Engineer: The target is a DUF4440 domain-containing protein from Alphaproteobacteria.

Target sequence: METAEQAINRHHQAINANDINAYLDSVHFPFTYQNYNGVSITVENAAAYRTQFRMPWDIIKETEPNWSHTALVSLEDVARSATSQVFKYIGQRINSAGQSEFELQAIWIAVFKDGRWGVQFRHNLGSTS

Starting minibinder sequence: LKTAKEFKALSFEEKIAYFKQIAAENKEDLKAAGVSQEEFVDVLGDAAQGNADRFQELYIKIHAATEAKGGPTLVERLLDRHFYPV

This is the structural model for those sequences.
């Protein structure tokens, strides 16, 4: 059985792979994505995600055209219950030359639902510096 | 489009002028999405002041028109760049 941390890693890897099927399989719905600027979106199901929103890799490339992948720096378990685990996520945005452009911090929440862990919430806190 | 850094440096009044300029320059894409120029500016003005309650509905409309055109319009890129960084 996959753990919450493994589900977070699977979600992270799906974004790096630009793999829409793996990405949507790693999510629980309704899925909420929130930014430090107060913008929040909630996606009701996978079909809605596919038709109503751009995928995260397309959005990353809008502001970071040379983005290759995000390297996981740390994933800190900060709070948990039987069905929810909250992680502080630190990642480095790596460009096509293999250089770190900046360090991203976020809160990612995995939820146990329908017999599996999946990411149900991401909150983007922006750059660590 | 302005860069993310240039946008962040704008005053609120400058942001409104920017949204009006982009709306006027892209009125056909907004019309195709069923979004008036006034609605576009109002919703983004609210979001720029921390009231993003209407942002998602606007985004869905803009994105649906992008699907019909086979790629992101300038107005969708504005939403992604300035309001929806990942």

Analyst: All structures and outcomes here come from computed models of the interface, not from measurements.

Engineer: Were the binder to carry V86Q, how would it fare against the starting sequence?

Analyst: Likely far better. Like valine, glutamine at the binder's C-terminus rests against target Y33, P56, I59 and I60, and its backbone hydrogen-bonds to target R93. It also adds a hydrogen bond to target R122, which probably explains the gain. This variant becomes the parent sequence.

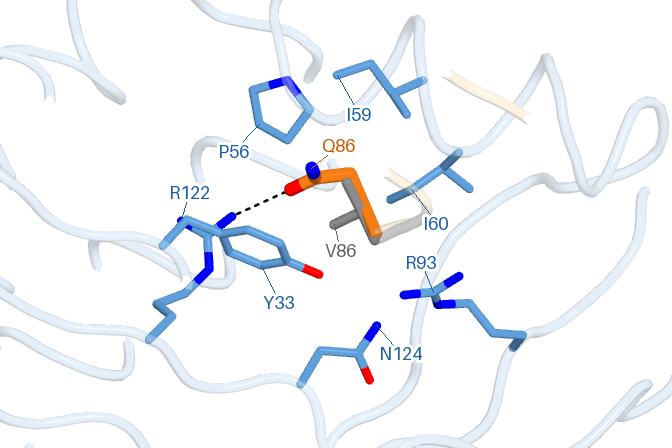
V86Q near target Y33, R93 and R122, with the old side chain gray, the new one orange and target residues blue. In every panel, a dashed line is a polar contact in that particular model; only those that persist from model to model count as bonds in the text.

Engineer: What consequence do A4L and Y84L together have for binding?

Analyst: Predicted binding becomes stronger. In the binder's first helix, L4 grazes target Y36, where alanine had no steady contact. In its tail, L84 keeps tyrosine's contacts with target I41 and I59, which suit an aliphatic side chain. Binder residues 84 to 86 lose touch with target Y33, while binder K8 gains a hydrogen bond to target Y36. Neither mutation can take sole credit, and both join the parent sequence.

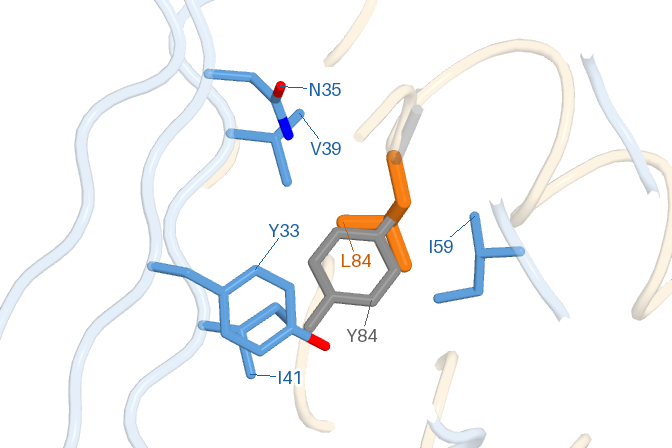
Y84L beside target Y33, I41 and I59.

Engineer: Does the variant with A47P and D80N bind less or more avidly than the parent sequence?

Analyst: Far less avidly, by prediction, and it has no reliable bound arrangement. In the parent, A47 in helix 3 brushes target N37, and D80 in helix 5 forms a salt bridge with target R54. Proline may distort the helix, and asparagine removes the charge, but their effects cannot be separated.

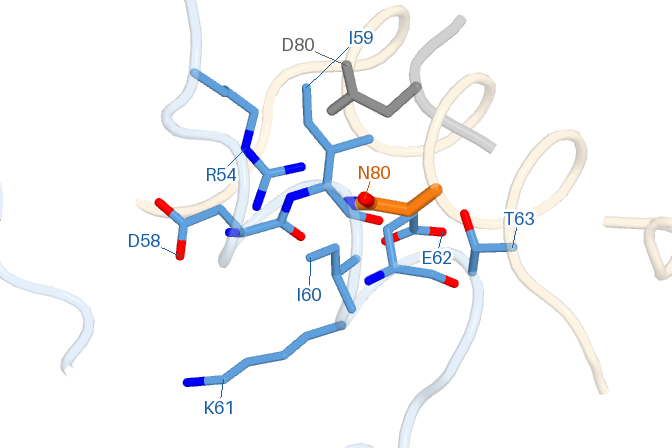
D80N overlaid on the parent's pose, near target R54, I59 and E62.

Engineer: Do A52F and Q56L make the binder stick better?

Analyst: No, modelled binding is much worse, and the binder's placement is uncertain. The parent's loop residue A52 sits against target V39, where phenylalanine may be too bulky. Its Q56, in helix 4, touches target I41 and F53 and hydrogen-bonds to the backbone of target T42, which a leucine side chain cannot do.

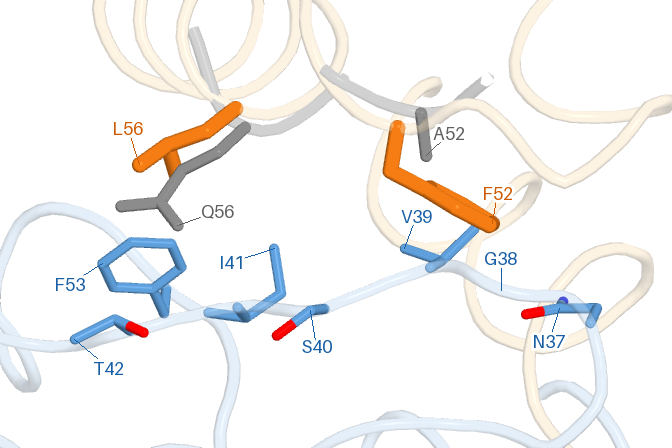
A52F and Q56L overlaid on the parent's pose, near target V39, I41, T42 and F53.

Engineer: Is it correct that the variant with H63E and L84V outperforms the parent sequence?

Analyst: No, it is predicted to underperform by a wide margin, with no dependable docking. The parent's H63, in helix 4, lies against target Q52, F53 and R54, while its L84 meets target I41 and I59. Losing the ring, shortening the tail side chain, or both could undermine that fit.

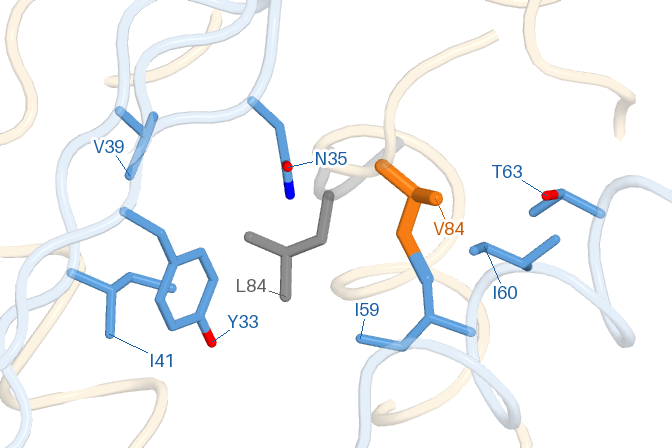
L84V near target Y33, I41 and I59.

Engineer: Verdict on Y59F?

Analyst: Strongly detrimental in the prediction. Binder Y59, in helix 4, leans on target F53, and removing just its hydroxyl leaves no trustworthy model of the complex. Phenylalanine keeps the aromatic ring, so the contacts do not explain the loss.

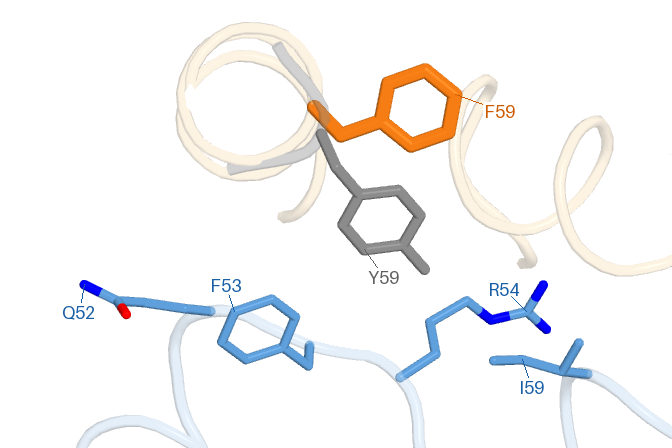
Y59F overlaid on the parent's pose, near target F53 and R54.

Engineer: Were the binder to carry Y59W and P85N, how would it fare?

Analyst: Likely far worse than the parent sequence. W59 keeps target F53 and reaches R54. In the tail, N85 retains backbone hydrogen bonds to target N35 and N124 and adds a bond to Y36, but stops nestling against N35. Binder I60 also loses target Q52. Despite extra backbone bonds nearby, the larger ring or the loss of proline's rigidity may cost more than the new contacts provide.

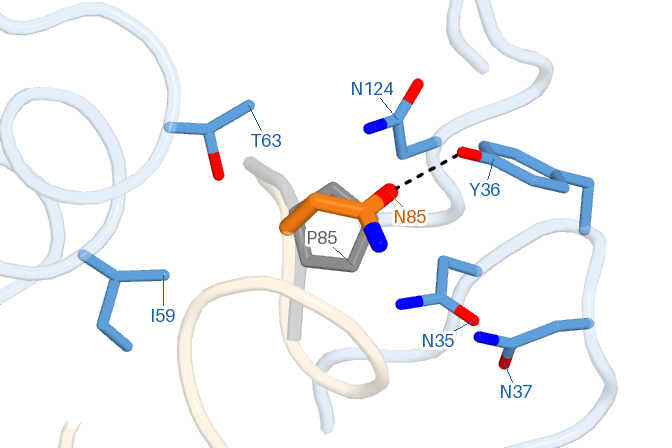
P85N beside target N35, Y36 and N124.

Engineer: What does H63N do to binding?

Analyst: Binding is expected to weaken. Asparagine hydrogen-bonds to the backbone of target Q52 but gives up histidine's packing across Q52, F53 and R54. Binder P85 also loses its packing against target N35. The broad surface of a ring seems more useful at position 63 than the new polar bond.

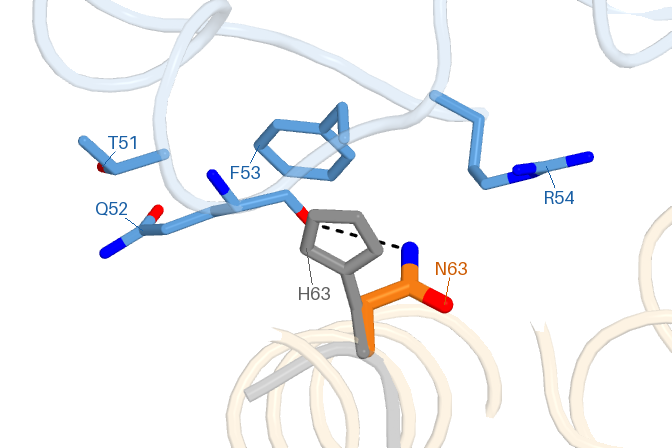
H63N beside target Q52, F53 and R54.

Engineer: With K8F and F83L, does the binder hold the target less or more avidly?

Analyst: Much less avidly, as modelled. F8 still touches target Y36 but lacks lysine's hydrogen bond. In helix 5, F83 lay against target V39 with its backbone bonded to target N37, whereas L83 only skims that patch. Binder P85 loses its backbone bonds to target N35 and N124, and binder H63 loses target F53, suggesting that the pair loosens the interface more widely.

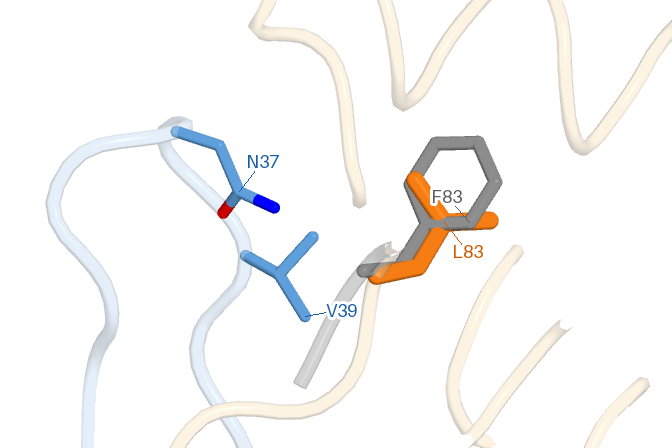
F83L beside target N37 and V39.

Engineer: Does R77K make the binder stick better?

Analyst: No, predicted binding stays roughly where it was. Lysine in helix 5 still contacts target E62, though without arginine's salt bridge. That bridge appears dispensable, perhaps because binder R81 also pairs with E62. The parent sequence keeps R77.

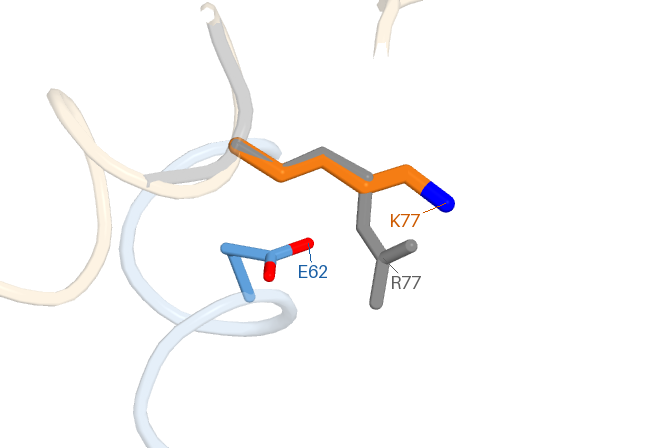
R77K beside target E62.

Engineer: Is it fair to say that H63S with R77A outperforms the parent sequence?

Analyst: No, it underperforms in the prediction. Serine, like asparagine, trades histidine's packing for a hydrogen bond to the backbone of target Q52. A77 touches target E62 without a salt bridge. Binder P72 also loses target R54, and binder P85 its bond to target N35. The single mutations point toward position 63 as the cause, though alanine at 77 may contribute.

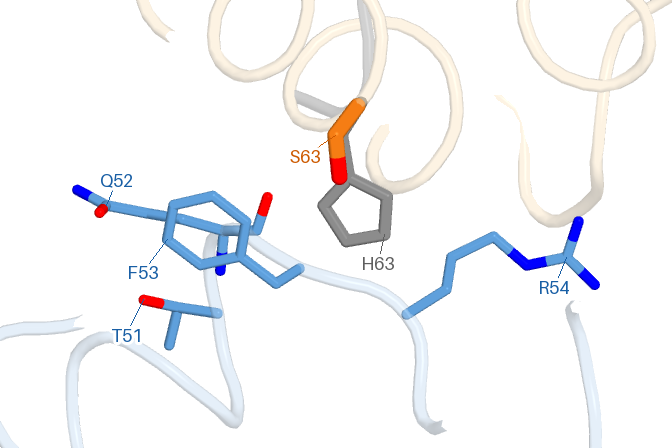
H63S beside target Q52, F53 and R54.

Engineer: Verdict on Q56L with E67T?

Analyst: Highly detrimental to computed binding. L56 preserves the contacts with target I41 and F53 but loses the hydrogen bond to the T42 backbone. Farther along helix 4, T67 gives up only a faint contact with target T51. The missing hydrogen bond is the likelier cause, although Q56L is not isolated here.

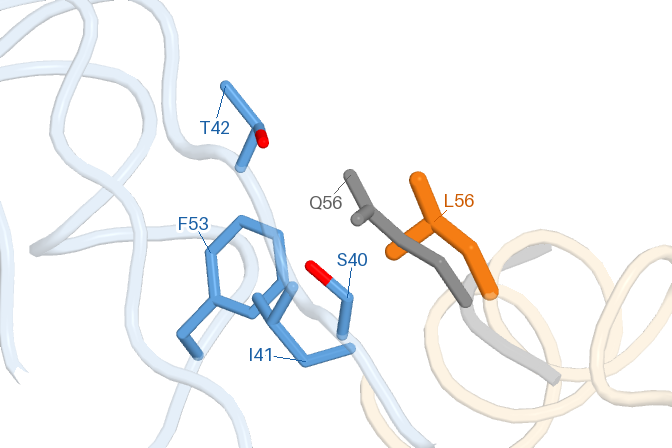
Q56L beside target I41, T42 and F53.

Engineer: How would a binder carrying D80V and F83E fare?

Analyst: Likely far worse than the parent sequence, with no convincing placement on the target. Valine removes the salt bridge to target R54 and is poorly suited to a helix. Glutamate puts a charge where phenylalanine covered the hydrophobic target V39. Either could be responsible.

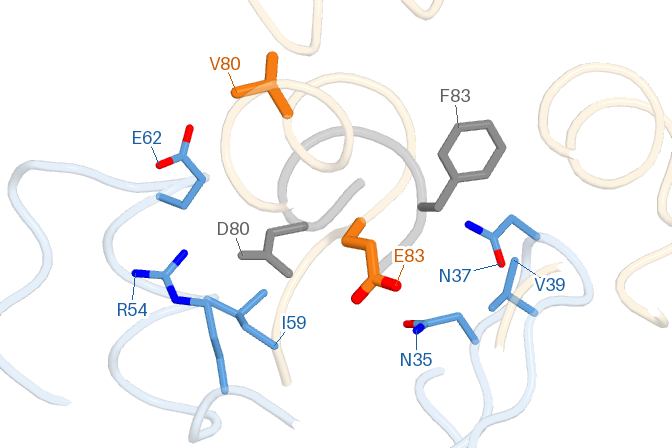
D80V and F83E overlaid on the parent's pose, near target N37, V39, R54 and I59.

Engineer: What consequence do Q56I and D80K have?

Analyst: Predicted binding becomes much weaker, and the bound geometry is unresolved. Isoleucine cannot supply glutamine's hydrogen bond to target T42, and lysine would bring a positive charge near target R54. Both are plausible liabilities, but their shares are unknown.

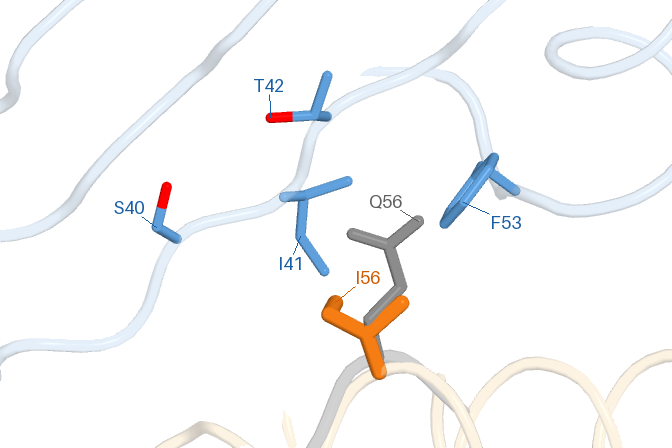
Q56I overlaid on the parent's pose, near target I41, T42 and F53.

Engineer: Does the K8Q variant bind less or more avidly than the parent sequence?

Analyst: About equally, by prediction. Lysine lies against target Y36 and hydrogen-bonds to it, while glutamine hardly reaches it. This contact from helix 1 therefore seems to contribute little. K8 stays.

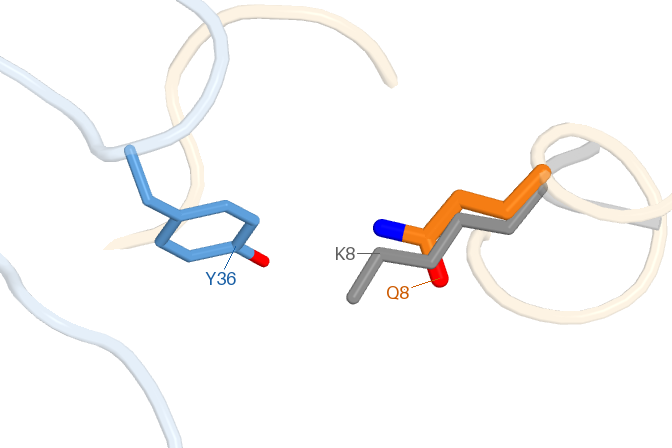
K8Q beside target Y36.

Engineer: Do T66S and D80L make the binder stick better?

Analyst: Yes, they improve modelled binding. L80 gives up the salt bridge and the contact with target E62, and lies against target R54 and I59. Binder E67 and E76 now form salt bridges with R54, and binder Q86 regains target Y33. In helix 4, S66 just brushes target R54, where threonine had no steady contact. Leucine may cover the arginine's hydrocarbon stem while the glutamates satisfy its charge, but the credit belongs to the pair. Both mutations enter the parent sequence.

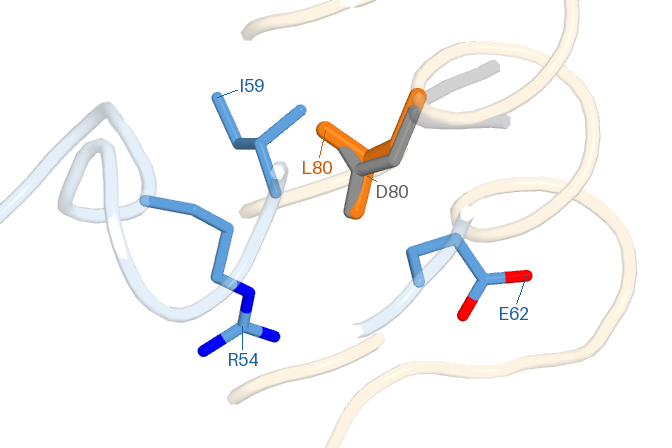
D80L beside target R54, I59 and E62.

Engineer: Is it correct that the L4M variant outperforms this parent sequence?

Analyst: No, predicted performance is on par. Leucine and methionine both make only glancing contact with target Y36, so exchanging them probably changes little. L4 is retained.

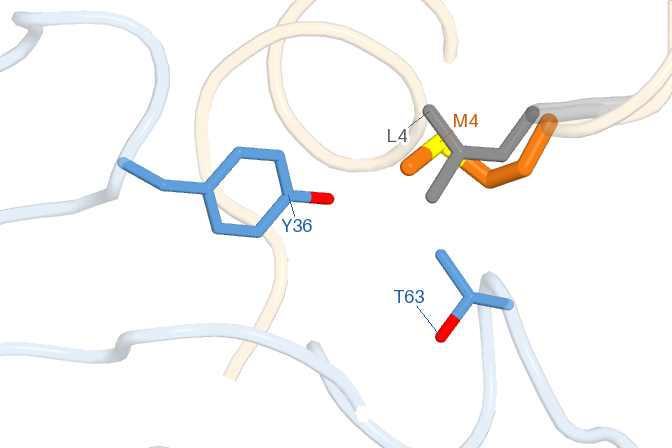
L4M near target Y36 and T63.

Engineer: Which design ranks best overall?

Analyst: The one carrying A4L, T66S, D80L, Y84L and V86Q. It is predicted to bind far better than the start, and its interface is modelled with confidence.

Final sequence: LKTLKEFKALSFEEKIAYFKQIAAENKEDLKAAGVSQEEFVDVLGDAAQGNADRFQELYIKIHAASEAKGGPTLVERLLLRHFLPQ

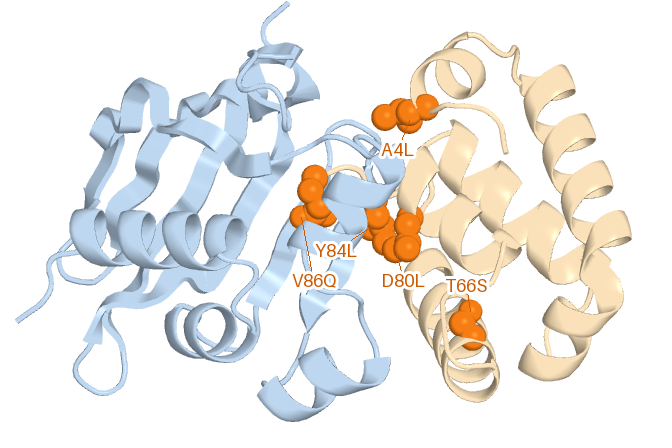
The final complex, with the target pale blue, the binder pale orange and side chains that differ from the start as orange spheres.

Engineer: What does this target want from a binder?

Analyst: The predictions favor an interface carried by helices 4 and 5 and the tail. The clearest gain comes from glutamine at binder position 86, which keeps the packing there and reaches target R122. Beside it, they favor P85 for backbone bonds to target N35 and N124, leucine at 84 against target I41, and phenylalanine at 83 over target V39.

In helix 4, they favor glutamine at 56 to bond with the target's T42 backbone, tyrosine at 59 against target F53, and histidine at 63 across target Q52 to R54. Target R54 appears best served by leucine at binder position 80, seen together with S66, while binder E67 and E76 meet its charge. Binder positions 4, 8 and 77 tolerate modest substitutions.

The predictions disfavor phenylalanine at 59 and small polar residues at 63. On the less certain evidence of paired mutations, they also argue against proline at 47, bulk at 52, aliphatic residues at 56, asparagine, valine or lysine at 80, and replacing F83 or P85.